The target is a house-cleaning NTP pyrophosphatase for non-canonical NTPs from Xanthomonadaceae, possibly a single domain of that protein.

Target sequence: MINSRSSINELQEYVAATEKERNFADQSAIEKCLLLGEEVGELFKAVRRTSGLAVDPNSKATEVGSELADVLNYILAIANRYQIDLCAEFVAKERINSGRNWISNAAQ

Starting nanobody, numbered sequentially along the chain: QVQLVESGGGLVQAGGSLRLSCAASGSISRFLLLGWYRQAPGKQRELVAAIGMFGTIFYADSVKGRFTLSRDNAKNTVYLQMNSLKPEDTAVYYCNVDRLGDYWGQGTQVTVSS

Predicted starting complex, target first:
């Protein structure tokens, strides 16, 4: 269904379908926020290990990547509960943040 | 608020085909998931096929290649074409839309005899 070329939109749809199949869809956005917070903590722990105690870079890189994937999963699950098009929100926010060449050119 | 009405269920012999229809009374143009679930006696309800919010169609592994989900936006109707039916497909089939919460039809019985 999904693969290494999947778009954010495809991943967002996949998470919605998967939560329905696995009976996680009833978890509230607040519950997902709590789980996201825990996972961010795990990500920070993984990153700290790579900066101070790296013995096997491939093993530690895998750990950080695994935690990043879990964080992304929770972000997508939260977006789904509000039926937010996350990719579109990212693009819209970047237009505001960039605030330079493209805004000047569009205004002309 | 969406009301869903299923039709097309019935009794069919193994290897046969049925087409389920689900007519919606309200708009089904915005949703997280739109499709069909089924529940056999003594089992939990399971996803059969659904359209995601960006148009990707998902199928349960047990029905891939045999079932086809489609919709007609002009009629606010979603269809499930069921081919090569097996006794294991016997269940009550429910139309569902998740649109800031789930809306369910009352279900239609599909019985596949051997």
């Amino acid at each position: 269904m999904i693969n290494s070329r999947s778009s954010i939109n495809e991943l967002q749809e996949y998470v919605a379908a998967t939560e329905k199949e696995r009976n996680f869809a009833d978890q509230s956005a607040i519950e997902k926020c709590l789980l996201l917070g825990e996972e961010v903590g795990e990500l920070f722990k993984a990153v700290r290990r790579t900066s101070g105690l790296a013995v096997d870079p491939n093993s530690k890189a895998t750990e950080v990547g695994s935690e990043l994937a879990d964080v992304l999963n929770y972000i997508l699950a939260i977006a789904n509960r509000y039926q937010i098009d996350l990719c579109a929100e990212f693009v819209a926010k970047e237009r505001i943040n960039s605030g330079r060449n493209w805004i000047s050119n569009a205004a002309q | 608020q969406v009301q869903l009405v299923e039709s097309g269920g019935g009794l069919v012999q193994a290897g046969g085909s049925l087409r389920l229809s689900c007519a919606a009374s309200g708009s089904i143009s915005r949703f997280l998931l739109l499709g069909w679930y089924r529940q056999a006696p003594g089992k939990q309800r399971e996803l059969v096929a659904a359209i995601g919010m960006f148009g990707t169609i998902f199928y349960a592994d047990s029905v891939k290649g045999r079932f086809t989900l489609s919709r007609d936006n002009a009629k606010n109707t979603v269809y499930l074409q069921m081919n090569s039916l097996k006794p294991e497909d016997t269940a009550v089939y429910y139309c569902n839309v998740d649109r800031l919460g789930d809306y369910w039809g009352q279900g239609t019985q599909v019985t596949v005899s051997s």

All structures and binding outcomes described here come from computation, and none has been measured.

The first step mutates T to N at position 56 and F to M at position 58, both in the binder's CDR2. Following these mutations, the binder is predicted to bind more tightly than the start. N56 keeps threonine's hydrogen bonds to target E13 and also packs against it, while M58 covers the same target patch as phenylalanine (M1, E13, Y14 and A17). Binder framework residue Y37 newly engages target A17, K20 and E21, although contacts with target Y82 and Q83 are lost. The flexible methionine may let the binder settle differently, but neither mutation can be credited alone. Both are kept, and this design becomes the parent, the best so far.

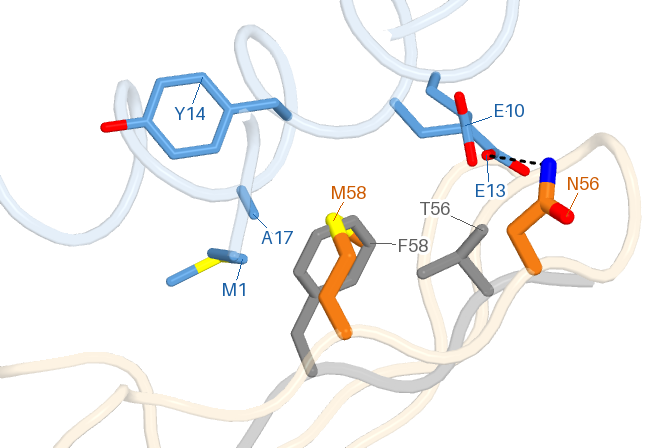
T to N at position 56 and F to M at position 58 beside target M1, E10, E13, Y14 and A17, with old side chains gray, new ones orange and target residues blue. These views use one predicted model apiece and draw its polar contacts as dashes; only those that persist from model to model count as bonds in the text.

For the binder carrying G to R at position 52, in CDR2, predicted association is strongly disfavored relative to the parent. Glycine only grazes target E13, and with arginine no reliable complex emerges. A positive charge near a glutamate looks attractive, but there is probably too little room for this side chain. G52 stays.

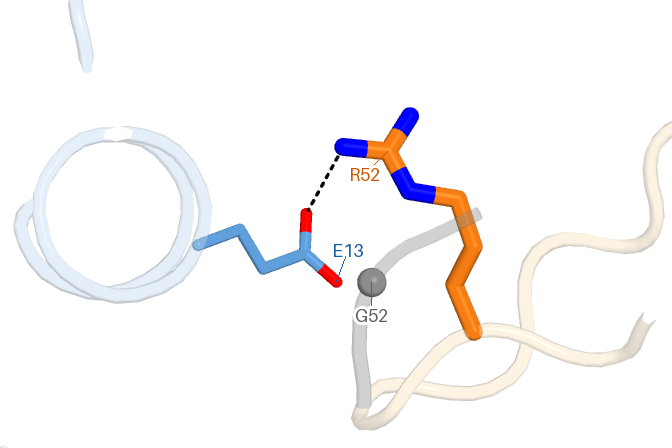
G to R at position 52, with target E13.

With L to G at position 32 in CDR1 and D to Y at position 98 in CDR3, predicted binding deteriorates sharply versus the parent. L32 had packed against target A16 and N80, and D98 had formed a salt bridge with target K20. The variant has no dependable placement on the target. Losing either the nonpolar packing or the charge pair could be responsible, and both mutations are dropped.

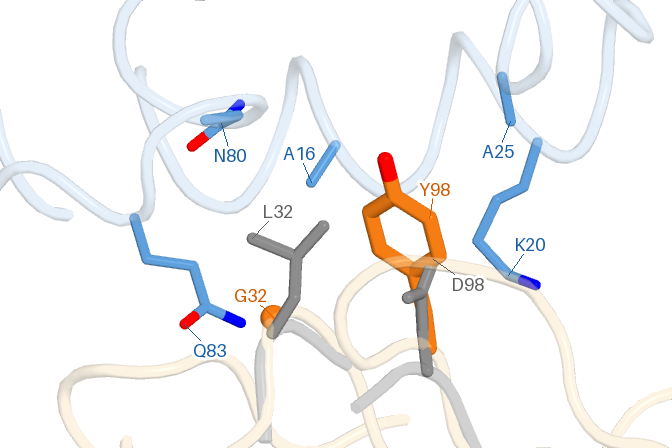
L to G at position 32 and D to Y at position 98, with target A16, K20, A25, N80 and Q83.

Following R to N at position 30 in CDR1 and Y to F at position 59 in CDR2, the binder is expected to bind more tightly than the parent. R30 had no lasting contact, whereas N30 brushes target Q83, and position 59 only skims target M1 with either ring. Binder L32 regains its packing on Q83, while binder D102 comes near the like-charged target D26. These small shifts do not clearly explain the gain. Both mutations pass into the new parent.

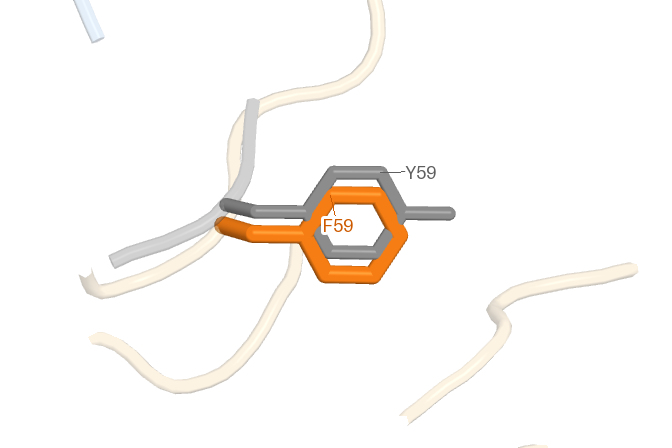
Y to F at position 59, with no target residue near enough to be drawn.

For the binder carrying G to S at position 52 and D to G at position 102 in CDR3, modelled association is disfavored relative to the parent. S52 packs against target E13 and hydrogen-bonds to it. G102 escapes the repulsion from target D26 but gives up the salt bridge to target K20, and binder L32, L33 and Y37 each lose a contact. The new hydrogen bond appears not to cover these losses, so the parent stands.

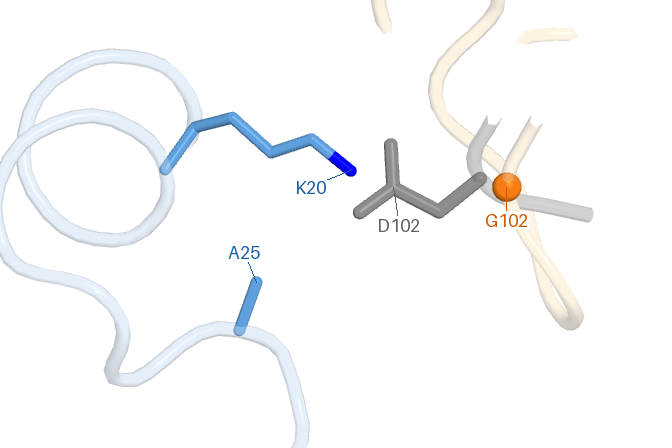
D to G at position 102, with target K20 and A25.

With F to A at position 31, in CDR1, predicted binding improves over the parent. Both residues make only glancing contact with target Q83, so the ring seems to offer the interface little. Binder D102 is no longer close to target D26, and binder Q44 loses a hydrogen bond to the backbone of target E21. Relief of charge repulsion may help, though the contacts leave the cause uncertain. A31 is carried forward.

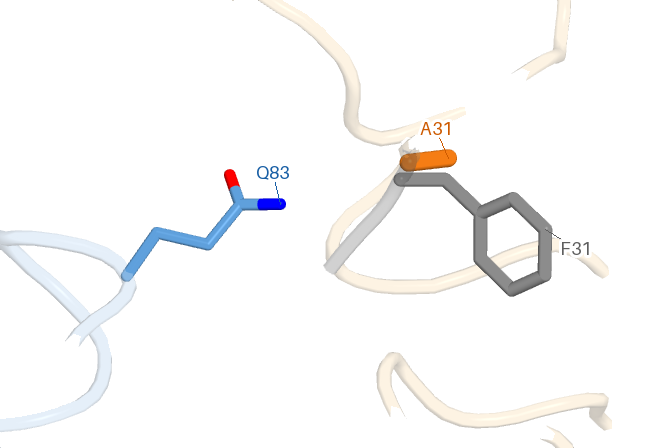
F to A at position 31, with target Q83.

Following M to S at position 53 in CDR2 and N to D at position 96 in CDR3, the binder is predicted to bind far less tightly than the parent. S53 keeps the backbone hydrogen bond to target E13 but lacks methionine's packing on target Q83, a residue with which binder N30 and L32 also lose contact. D96 turns a hydrogen bond to target K20 into a salt bridge. Since binder D98 and D102 already pair with that lysine in the parent, a third acid may crowd the site with negative charge. Either effect could matter, and neither mutation is kept.

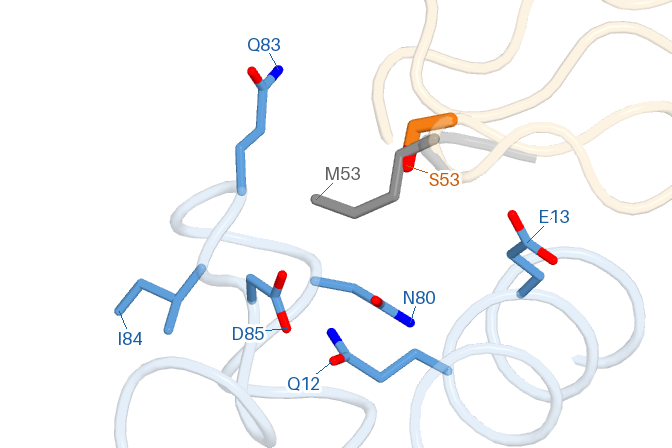
M to S at position 53, with target Q12, E13, N80, Q83, I84 and D85.

For the binder carrying G to T at position 52 and F to R at position 54, both in CDR2, computed association is strongly disfavored relative to the parent. F54 had lain across target N9, Q12, E13 and D85, whereas R54 reaches only N9. T52 gains a hydrogen bond and packing with E13, but the backbone hydrogen bonds to that glutamate from binder positions 53 through 56 all disappear. The added bulk at 52, the missing ring or both may displace the loop. The parent is retained.

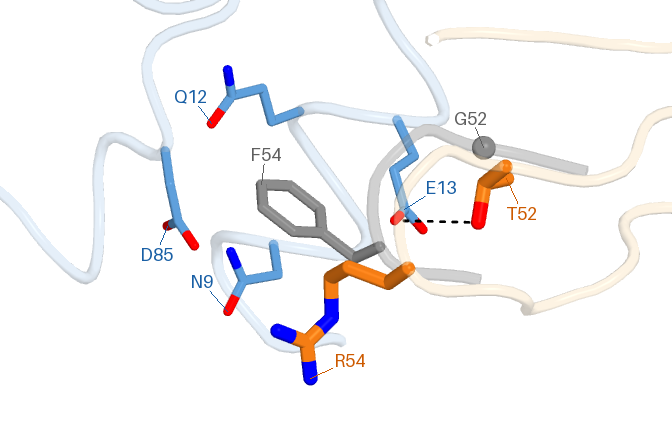
G to T at position 52 and F to R at position 54, with target N9, Q12, E13 and D85.

With L to Y at position 32 and M to K at position 58, predicted binding falls far below the parent's. No trustworthy complex is obtained. Tyrosine may fit poorly where leucine met target A16, N80 and Q83, and lysine brings a charge to the largely nonpolar patch around target M1, Y14 and A17. The two effects cannot be separated, and the pair is discarded.

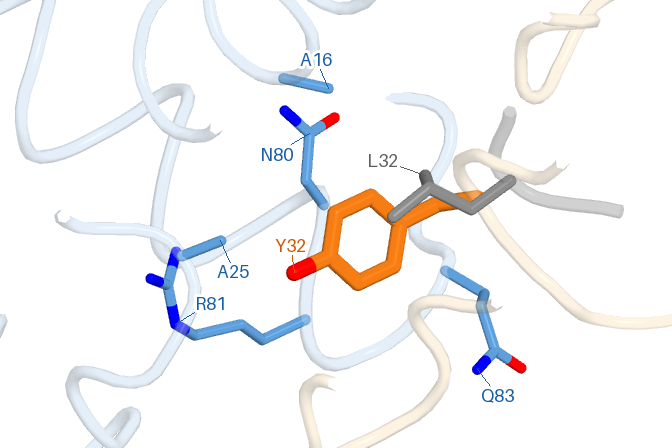
L to Y at position 32, with target A16, A25, N80, R81 and Q83.

Following G to S at position 55, in CDR2, the binder is expected to bind about as tightly as the parent. Both residues hydrogen-bond to target E13 through the backbone, which plausibly explains why a small side chain makes little difference. The parent keeps G55.

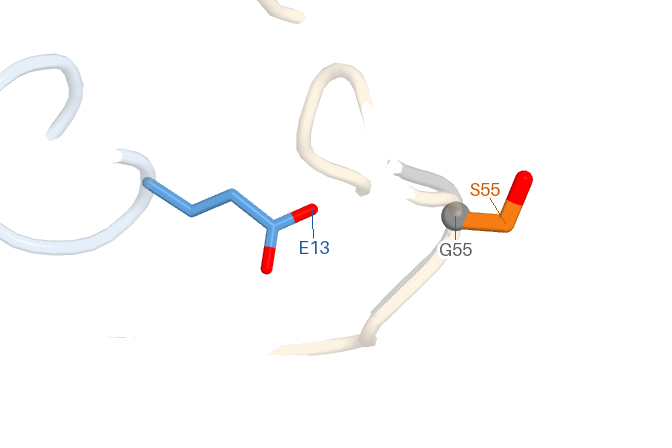
G to S at position 55, with target E13.

For the binder carrying G to E at position 52 and F to K at position 59, predicted association is heavily disfavored relative to the parent. The variant finds no convincing pose. F59 had hardly any contact with target M1, while E52 would put bulk and a like charge beside target E13. Given the arginine result, position 52 is the likelier cause, although K59 may contribute. Neither is adopted.

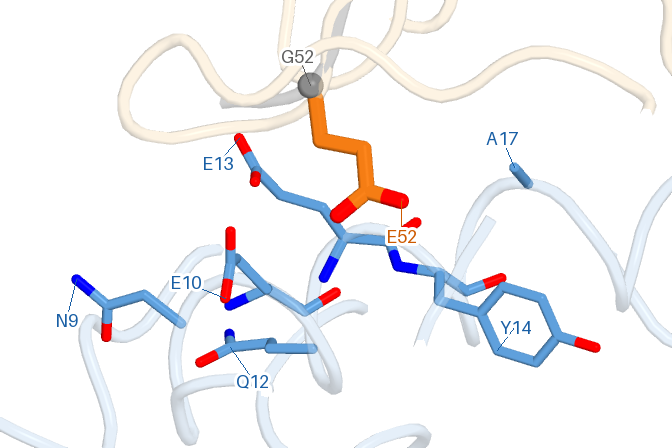
G to E at position 52, laid onto the earlier design's pose, with target N9, E10, Q12, E13, Y14 and A17.

With D to G at position 102, now on its own, modelled binding deteriorates greatly versus the parent. The salt bridge to target K20 dwindles to a faint contact. Binder N30 and L32 also let go of target Q83, and binder L47 of target E21, suggesting that this charge pair steadies the wider interface. The earlier step with this mutation cost less, but it included S52 and had a different parent. D102 stays.

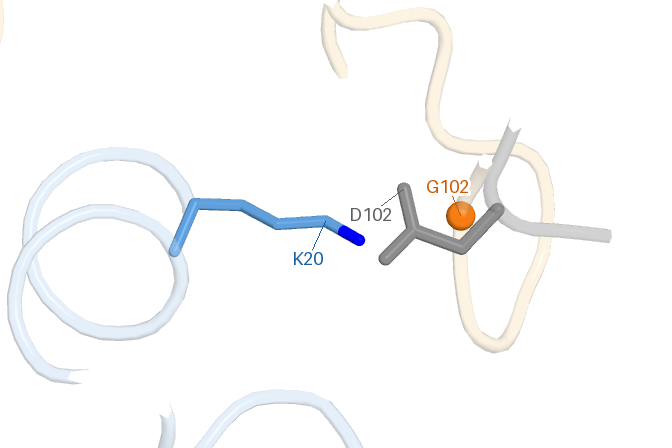
D to G at position 102, with target K20.

Following F to K at position 54 and N to D at position 96, the binder is predicted to bind much more weakly than the parent. No reliable pose remains. Lysine removes the ring that spanned target N9, Q12, E13 and D85, and aspartate again adds an acid where asparagine hydrogen-bonded to target K20. Both changes echo earlier large losses, but neither is tested alone. The parent is unchanged.

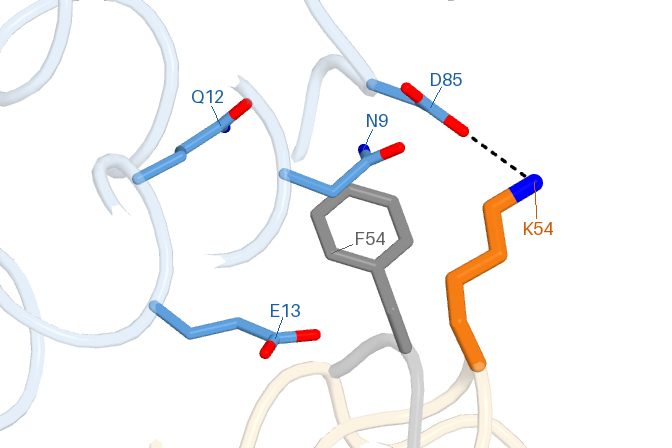
F to K at position 54, with target N9, Q12, E13 and D85.

For the binder carrying N to D at position 30 and F to Y at position 54, computed association is disfavored relative to the parent. Y54 preserves most of the ring's packing and adds hydrogen bonds to target Q12 and D85. However, D30 lacks the backbone hydrogen bond that N30 makes to target Q83 in this parent. Binder M53 also shifts from Q83 to D85, and binder N56 loses its backbone bond to target E13. The new polar contacts may come at the expense of the loop's seating, though D30 could equally be the cause. Both mutations are dropped.

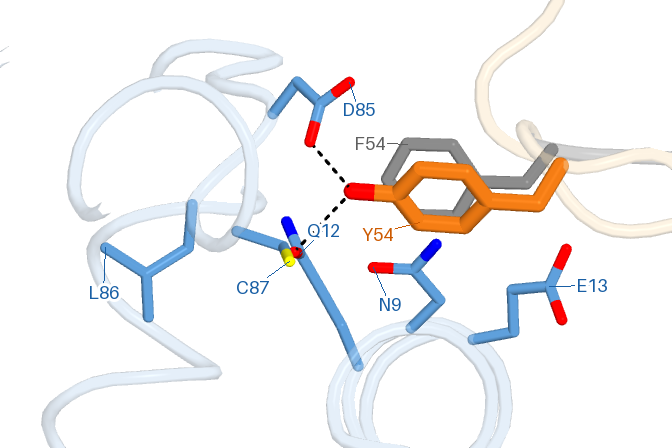
F to Y at position 54, with target N9, Q12, E13, D85, L86 and C87.

With L to V at position 33, in CDR1, predicted binding holds steady versus the parent. Valine still packs on target K20 and exchanges target A17 for A16, while binder N30 loses its bond to target Q83 and binder D102 nears target D26. Either aliphatic side chain seems to suit this stretch of helix. L33 remains.

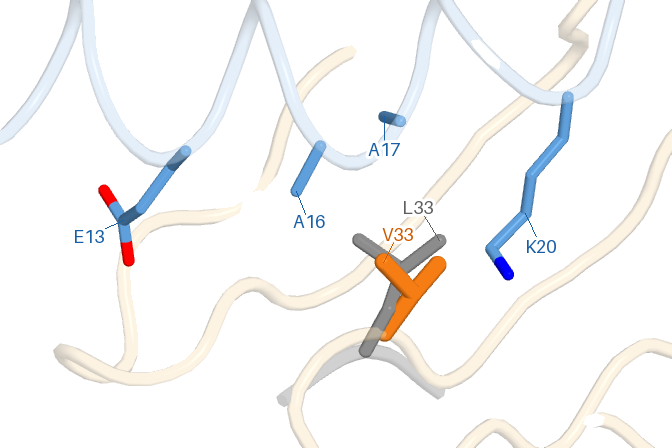
L to V at position 33, with target E13, A16, A17 and K20.

Following L to H at position 32, the binder is expected to bind less tightly than the parent. Histidine retains the packing on target A16 and N80 but not on Q83, and binder N30 loses its hydrogen bond to Q83 as well. A flat, polar ring probably fills this site less well than leucine, consistent with the paired steps that placed glycine or tyrosine here. L32 is retained.

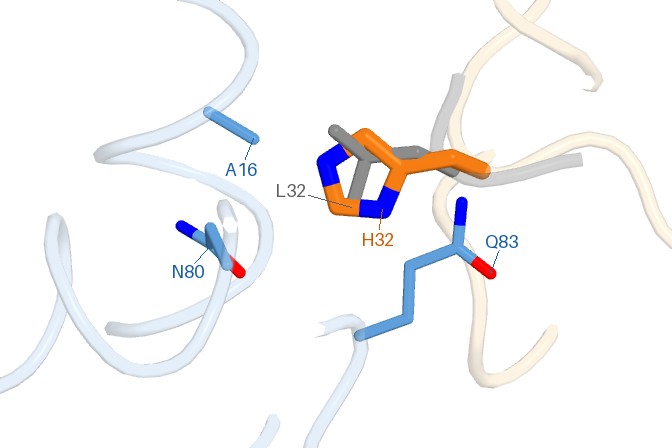
L to H at position 32, with target A16, N80 and Q83.

For the binder carrying M to L at position 58, predicted association is on par with the parent. Leucine packs on target M1 and E13 but no longer on Y14 or A17. Covering the whole patch therefore seems unnecessary, at least with a nonpolar side chain. M58 stays.

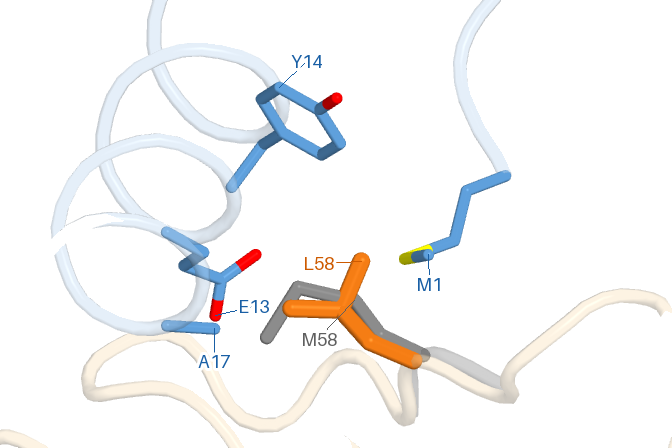
M to L at position 58, with target M1, E13, Y14 and A17.

The best design overall is the parent established by F to A at position 31. It differs from the start at N30, A31, N56, M58 and F59, has a confidently modelled interface, and is predicted to bind far better than the starting nanobody.

Final sequence: QVQLVESGGGLVQAGGSLRLSCAASGSISNALLLGWYRQAPGKQRELVAAIGMFGNIMFADSVKGRFTLSRDNAKNTVYLQMNSLKPEDTAVYYCNVDRLGDYWGQGTQVTVSS

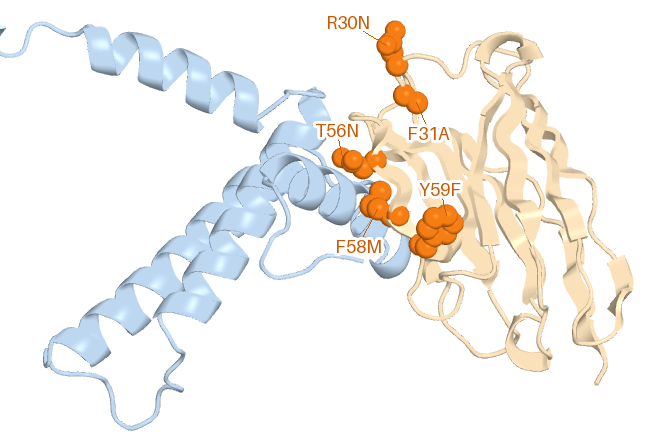
The whole final complex, with the target pale blue, the binder pale orange and the side chains that differ from the start as orange spheres.

The predictions favor a binder anchored on target E13 and K20. E13 is held by the backbone of binder positions 53 to 56 and the side chain of N56, with glycine preferred at 52 and glycine or serine acceptable at 55. K20 is met by the acids D98 and D102 and the neutral N96, with the evidence most direct for D102. Framework residues Y37, R45, L47 and W104 add contacts around target K20 and E21.

Around these anchors, the predictions favor nonpolar packing from the binder: phenylalanine at 54, methionine or leucine at 58, leucine or valine at 33, and leucine at 32. L32, together with N30 and M53, maintains contact with target Q83, while alanine is preferred to phenylalanine at 31. The predictions argue against bulk at 52, histidine at 32 and removal of the acid at 102. Less certainly, because these mutations came in pairs, they also disfavor positive charges at 54 or 58 and a third acid at 96. A new hydrogen bond or salt bridge does not secure a predicted gain when the contacts around it are lost.